Substitutions in a minibinder against a putative phage abortive infection protein

The site on this putative phage abortive infection protein from Enterobacteriaceae posed a problem of mixed chemistry. Its largely helical surface set aromatic and aliphatic side chains among polar and charged ones, so a binder had to cover the former without leaving the latter buried and unpaired.

Target sequence: QNLSHYYRFLFNTFKFIDEAEVNDADKKRYANILRAQISNYELLMLFYNCLSEDGRKFQYYFEKYEVLDNLPVIKMAYKNHVLLVNKKCWGDNKQALELINCE

Starting binder, 66 residues: QDLRNASDETIDRMADDALDRLYNNPDDYGDDDDDDDEDIDRFIREFGPKVRPILRLIYINQFRPQ

This is the structural model for those sequences.
């Protein structure tokens, strides 16, 4: 319903993982577990949230932890929007990378 | 001292404290003056259980690194 609490909580959780005193491989593993908790709908909404001025801070974690790896690009109304964030955010997302590499 | 080989009870307490801070931290993201306590309580009930195991894993890794 009100997604601002969800985005703030999710941002803070990625921040907690990133700042933890554990090695980088473990950080990536924990971030992957967190990413698995995000539904496809929530991930789609999160993508557009990160384009806002306040949400831009989230893009650092998108890039580092490849948060949009599982975003169902085929369900996006405007598939060229994948170009609005850094390629690193998409990880191994074939649907997004095909669009980005096709130019 | 007790953090070097933390018990399950200590790990659980740290995870619960961290979870509370994640909900209530006026961090750099979004609106810093969000003070609707009812929305926060509902969010904790719905999403806390999904995150708490992750916080536990992090603290176990950090304070019981075997």
């Amino acid at each position: 319903q009100n997604l601002s609490h969800y985005y703030r909580f999710l941002f803070n959780t990625f921040k907690f993982i990133d700042e933890a005193e554990v090695n980088d491989a473990d950080k990536k593993r924990y971030a992957n577990i967190l990413r698995a908790q995000i539904s496809n709908y929530e991930l789609l909404m999160l993508f557009y949230n990160c384009l806002s001025e306040d949400g831009r801070k989230f893009q650092y974690y998108f890039e580092k932890y490849e948060v949009l790896d599982n975003l169902p690009v085929i369900k996006m109304a405007y598939k060229n929007h994948v170009l609005l964030v850094n390629k690193k955010c998409w990880g191994d997302n074939k649907q997004a990378l095909e669009l980005i590499n096709c130019e | 001292q007790d953090l070097r080989n933390a018990s399950d009870e200590t790990i659980d307490r740290m995870a619960d404290d961290a979870l509370d801070r994640l909900y209530n931290n006026p961090d750099d993201y979004g609106d810093d003056d969000d003070d609707d306590d009812e929305d926060i309580d509902r969010f904790i009930r719905e999403f806390g259980p999904k995150v708490r195991p992750i916080l536990r894993l992090i603290y176990i890794n950090q304070f019981r690194p075997q």

The binder met the target with two helices and the loop between them. All structures and binding outcomes here were computed, and none was measured. Each variant was made from the incumbent, the best design up to that point, and compared with it. Substitutions always refer to the binder.

Variant 1 was D39S/I58F, both in the second helix. Asp39 had only grazed target Asn2 and His5, while Ile58 had rested against target Phe16, Ile17 and Tyr30. Predicted affinity decreased sharply, and the starting design remained the incumbent. The variant could not be placed reliably on the target. A phenyl ring may have been too bulky at position 58, although its effect was not separated from that of D39S.

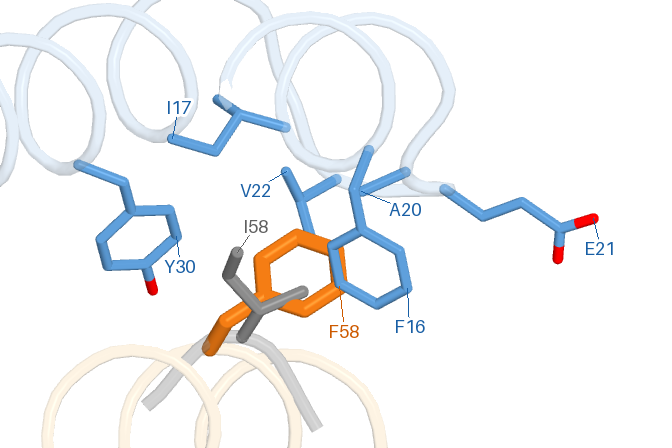
I58F, with the variant laid onto the earlier design's pose, showing the old side chain in gray, the new in orange, and target residues including Phe16, Ile17 and Tyr30 in blue. Dashes in these pictures mark polar contacts in a single prediction; the text counts only contacts that most of the models share.

Variant 2 carried N25Y/P26E/Y59I. In the loop, Asn25 had brushed target Arg8 and Asn12, and Pro26 had lacked a regular partner; Tyr59, in the second helix, had leaned on target Phe16. The variant scored about level with the incumbent and was not kept. Tyr25 lay against target Asn12 and Lys15, hydrogen bonding to the lysine, while Glu26 and Ile59 made no lasting contact. The gain in the loop may have offset the loss at Phe16.

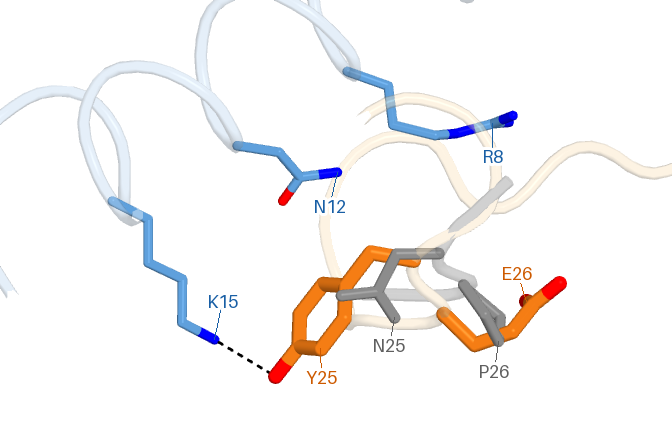
N25Y/P26E beside target Arg8, Asn12 and Lys15.

Variant 3, K50L, replaced a second-helix lysine that had lain against target Gln37. It was predicted to be harmless but no real help, and the lysine stayed. Leu50 scarcely reached Gln37, suggesting that neither this contact nor the positive charge mattered much.

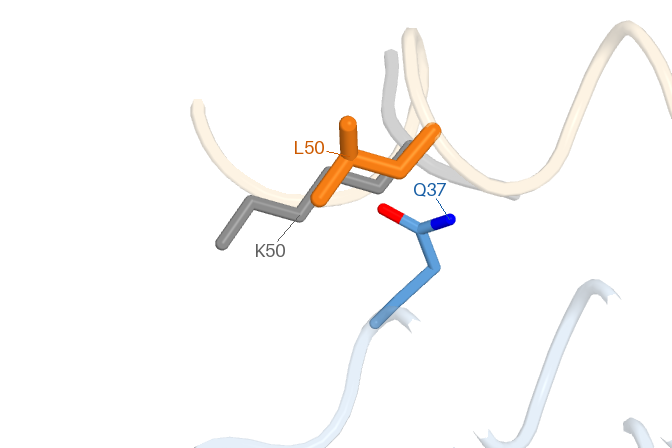
K50L next to target Gln37.

Variant 4, I40D/N61K, put charges toward opposite ends of the second helix. Ile40 had touched target His5, and Asn61 had met target Val22 while hydrogen bonding to Asp26 and Tyr30. Predicted affinity increased, and this became the incumbent. Asp40 added a hydrogen bond to His5, while Lys61 stayed against Val22 and traded the old hydrogen bonds for a salt bridge with Asp26. Binder Phe47 also gained contact with target Leu10, Leu34 and Gln37. Either new polar pairing could have supplied the benefit.

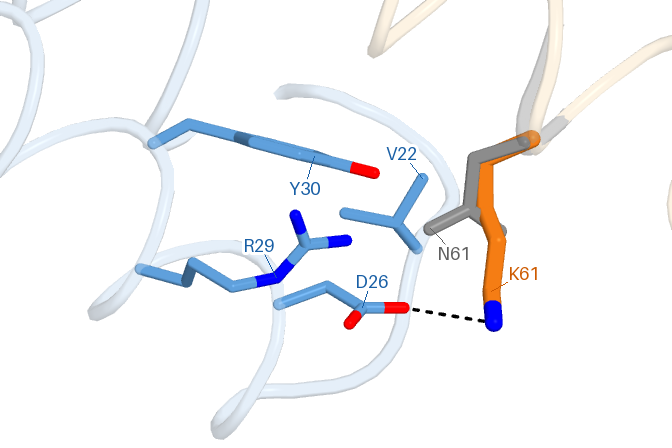
N61K among target Val22, Asp26, Arg29 and Tyr30.

Variant 5 was F43L, at a second-helix position where the ring had sat against target Tyr6. It scored above the incumbent and was carried forward. Leu43 kept Tyr6 and also reached target Leu3, while binder Asp40 gained contact with target Asn2 and Leu3 and a hydrogen bond to the His5 backbone. The smaller side chain probably let the helix settle closer to the target's N-terminus.

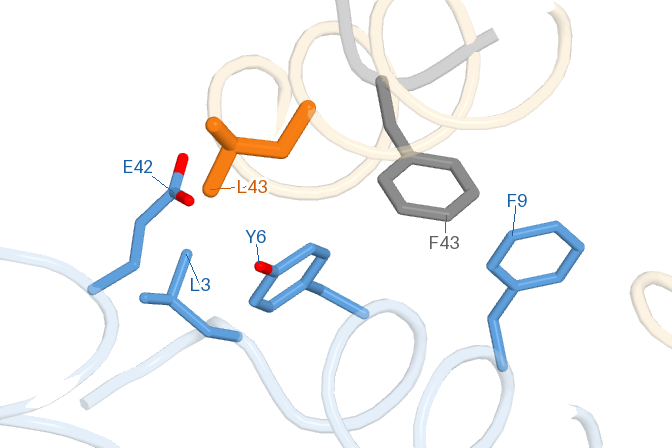
F43L with target Leu3, Tyr6, Phe9 and Glu42.

Variant 6, D40R, reversed a charge. Asp40 had nestled against target Asn2, Leu3 and His5, hydrogen bonding to the His5 side chain and to the backbone of His5 and Tyr6. The substitution was expected to reduce affinity and was dropped. Arg40 only skimmed His5, and binder Ile44 lost target His5 and Tyr6. A short carboxylate can accept hydrogen bonds from exposed backbone amides at the start of a helix; arginine's side chain cannot, which likely explained the decline.

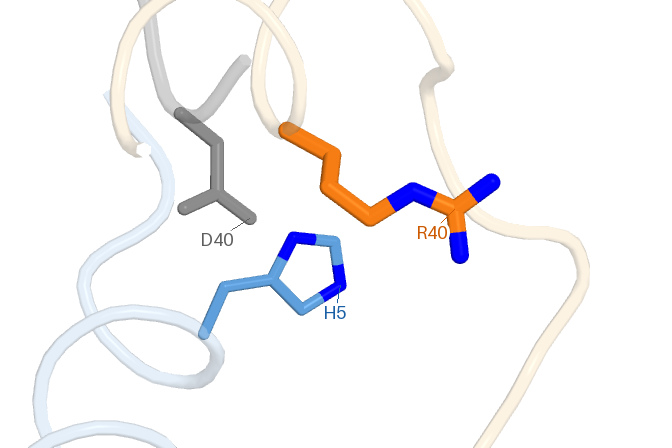
D40R near target His5, with the old binder laid onto the new pose.

Variant 7 combined L19V/F47Y. Leu19, in the first helix, had touched target Phe9; Phe47, in the second, had occupied a patch formed by target Tyr6, Phe9, Leu10, Leu34, Gln37 and Ile38. The pair scored far below the incumbent. Val19 hardly reached Phe9, and Tyr47 held only Tyr6 and Phe9 while hydrogen bonding to target Glu42. The hydroxyl may have drawn the ring out of a mostly nonpolar seat, though the shorter valine could also have contributed.

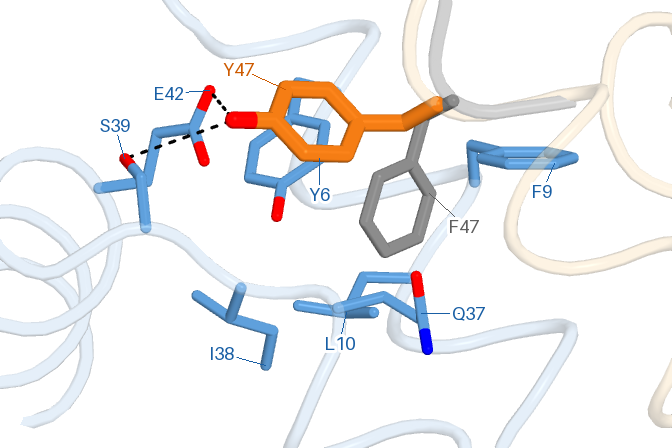
F47Y with target residues including Tyr6, Phe9, Leu10 and Glu42.

Variant 8 was L22F/G30R/I54Y. Leu22, in the first helix, had lain against target Phe9, Asn12 and Thr13, and Ile54, in the second, against target Ile17, Ile33 and Leu34. Loop residue Gly30 had grazed target Arg8 and Asp54. The combination was predicted to be very harmful. No dependable model of the complex emerged, so crowding by either aromatic ring, or the loss of glycine's flexibility, remained conjecture.

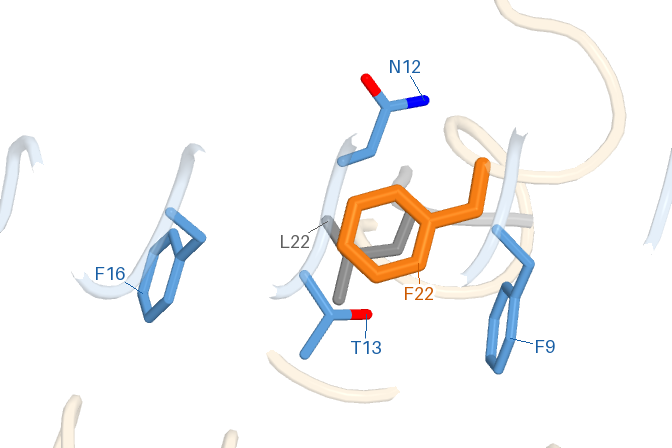
L22F beside target Phe9, Asn12, Thr13 and Phe16.

Variant 9, P26E/D35E, altered only the loop. Pro26 had made glancing contact with target Arg8, and Asp35 with target Asn2 and His5. Predicted affinity increased, and both substitutions entered the incumbent. Glu26 merely brushed target Asn12, Glu35 remained at the edge of Asn2 and His5, and binder Ile44 picked up target Phe9. These contacts did not clearly explain the gain, and P26E had brought no net benefit with its partners in variant 2.

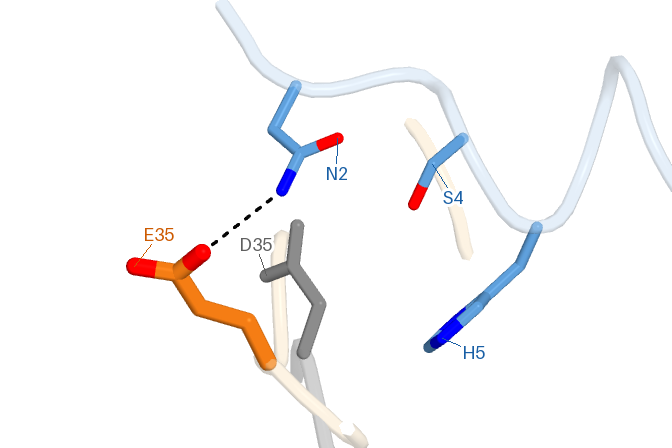
D35E near target Asn2, Ser4 and His5.

Variant 10 paired L22A/D34P. Leu22 had covered target Phe9, Asn12 and Thr13, whereas loop residue Asp34 had only just reached target His5. A large decrease in predicted affinity followed. Ala22 kept Phe9 and hydrogen bonded through its backbone to Asn12 but lost Thr13, and Pro34 had no consistent partner. Binder Tyr29 and Asp31 lost their backbone hydrogen bonds to target Arg8. Thinner packing, a loop distorted by proline, or both could have been responsible.

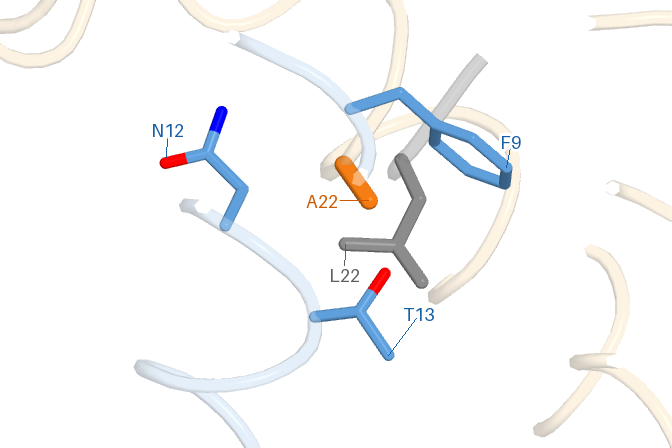
L22A facing target Phe9, Asn12 and Thr13.

Variant 11 was D28V/I54Y. The backbone of loop residue Asp28 had hydrogen bonded to target Lys57, and Ile54 had fitted among target Ile17, Ile33 and Leu34. The variant scored far below the incumbent, with no trustworthy placement on the target. Since both variants containing I54Y ended this way, tyrosine was plausibly too large or polar for that aliphatic patch, although it was never tested alone.

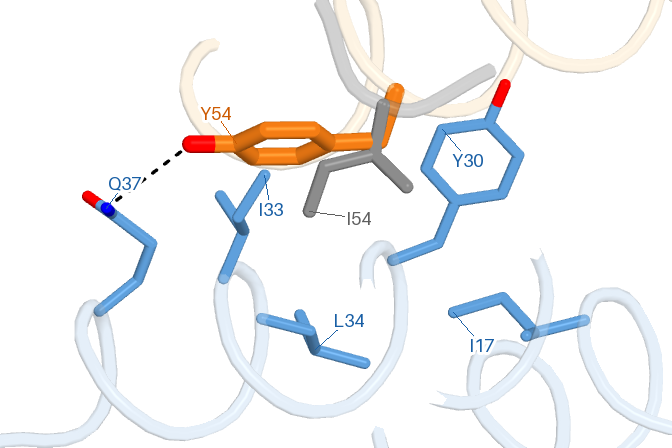
I54Y among target Ile17, Tyr30, Ile33, Leu34 and Gln37.

Variant 12 carried D36P/F47M/I58V. Loop residue Asp36 had made no persistent contact, Phe47 had filled the patch around target Tyr6, Phe9 and Leu10, and Ile58 had met target Phe16, Ile17 and Tyr30. Together the substitutions were expected to enhance affinity, and all were kept. Pro36 now rested on target His5. Met47 retained target Tyr6, Phe9, Leu10 and Gln37 but not Leu34 or Ile38, and Val58 gave up Ile17. Proline may have steadied the loop, or the slimmer side chains may have eased the helix's fit; no single substitution could be credited.

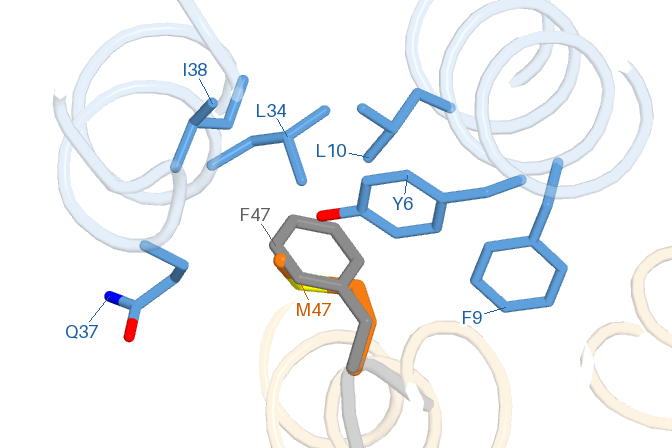
F47M with target Tyr6, Phe9, Leu10, Leu34, Gln37 and Ile38.

Variant 13 was L22A/N24Y/Q62R. In the first helix, Leu22 had still touched target Phe9, Asn12 and Thr13, and Asn24 had lacked a stable contact; in the second, Gln62 had lain against target Glu21. The set was predicted to be harmful. Arg62 formed a salt bridge with Glu21 and Tyr24 grazed target Arg8, but Ala22 kept only Phe9 and a backbone hydrogen bond to Asn12. The new charge pair apparently did not make up for lost packing.

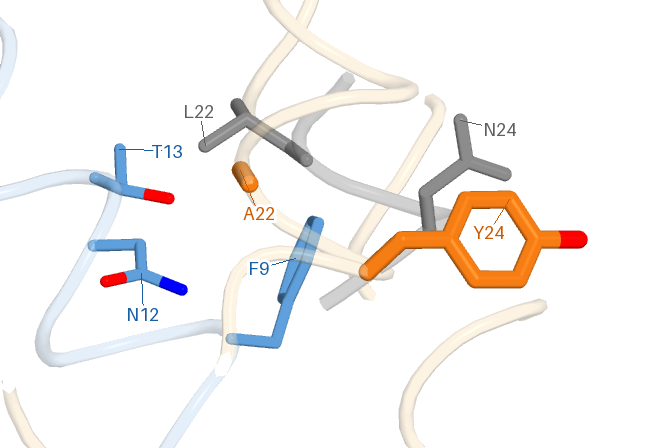
L22A/N24Y beside target Phe9, Asn12 and Thr13.

Variant 14, L22A/Q62R, left Asn24 in place while replacing the leucine on target Phe9, Asn12 and Thr13 and the glutamine on target Glu21. Predicted affinity decreased. Arg62 again paired with Glu21, Ala22 again fell short of Thr13, and binder Asn25 lost its hydrogen bonds to the backbone of target His5 and Phe9. The decline thus did not require N24Y, and the shortened side chain at 22 seemed the likeliest cause.

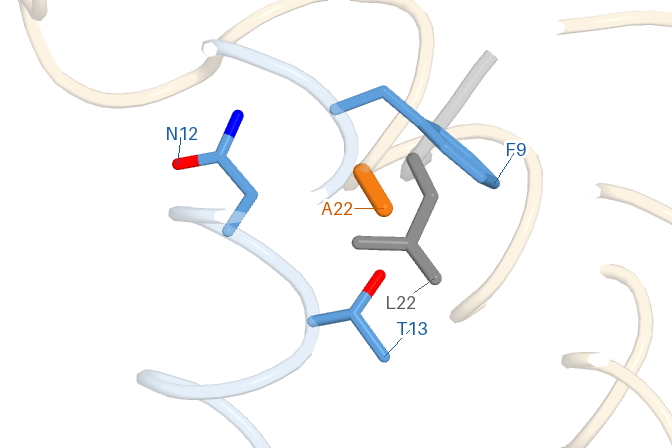
L22A with target Phe9, Asn12 and Thr13.

Variant 15 combined L22A/D27E/G30P. Leu22 had held its usual partners; in the loop, Asp27 had touched target Asn12 and formed a salt bridge with Lys15, and Gly30 had brushed target Arg8 and Asp54. Predicted affinity was essentially unchanged, so the incumbent stood. Ala22 behaved as before, Glu27 scarcely met Lys15, and Pro30 had no regular contact. The backbones of binder Tyr23 and Asn25 gained hydrogen bonds to target Arg8 and Asn12, respectively. A rearranged loop may have compensated for the alanine, but the contacts did not establish this.

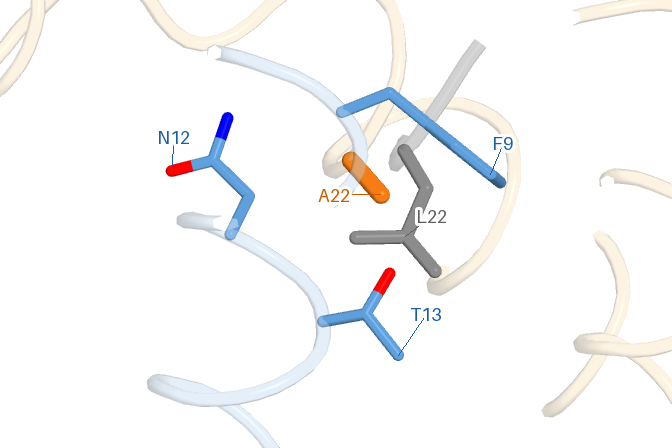
L22A near target Phe9, Asn12 and Thr13.

Variant 16 was L22A/N24Y, changing the leucine that had spanned target Phe9, Asn12 and Thr13 and an asparagine with no steady partner. It scored below the incumbent. Ala22 again lost Thr13, Tyr24 found no lasting contact, and binder Asn25 lost its hydrogen bonds to the target backbone. The alanine probably carried a cost that N24Y did not offset.

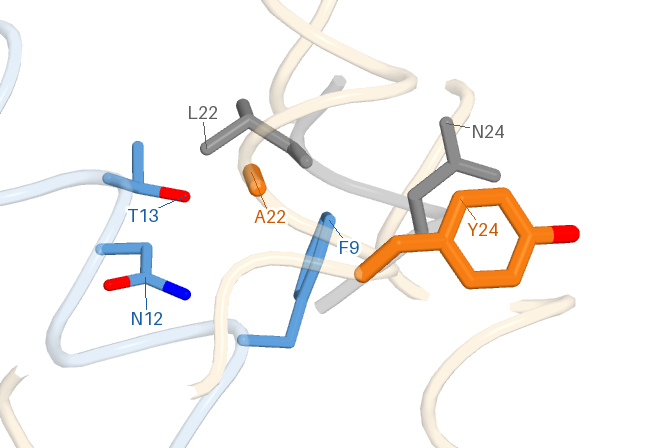
L22A/N24Y with target Phe9, Asn12 and Thr13.

The best design overall was variant 12, which carried P26E/D35E/D36P/I40D/F43L/F47M/I58V/N61K. It scored far above the start in predicted affinity, and its interface was modelled with confidence.

Final binder: QDLRNASDETIDRMADDALDRLYNNEDDYGDDDDEPDEDDDRLIREMGPKVRPILRLVYIKQFRPQ

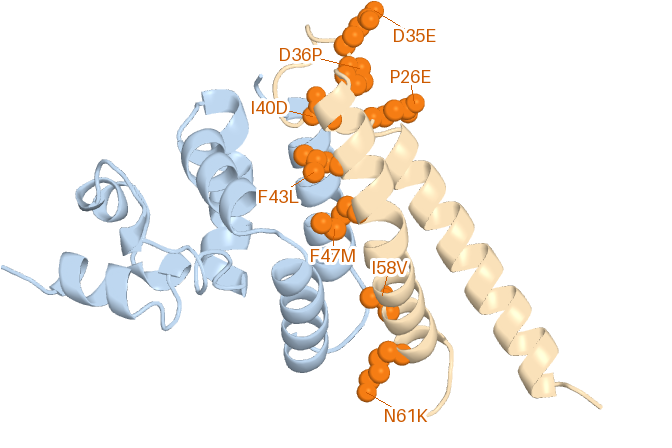
The whole final complex, with the target in pale blue, the binder in pale orange, and side chains that differ from the start as orange spheres.

The predictions favored a second helix lined with moderately sized nonpolar side chains: Leu43, Ile44 and Met47 around target Leu3, Tyr6, Phe9 and Leu10; Ile54 on target Ile17, Ile33 and Leu34; and Val58 on target Phe16 and Tyr30. Charges flanked this stripe, with a short acid at 40 bonding to the backbone of target His5 and Tyr6, and a lysine at 61 paired with target Asp26. In the first helix, they generally favored leucine at 22. The preferred loop carried Glu26, Glu35 and Pro36, none tested singly, while binder Tyr29 made broad contact around target Tyr7, Phe11 and Phe58 but was never varied. The predictions argued directly against arginine at 40 and, less certainly because other substitutions came along, against tyrosine at 47 or 54, phenylalanine at 22 or 58, and alanine at 22 in most settings. They did not reward a new hydrogen bond or salt bridge gained at the expense of nonpolar packing at 22 or 47.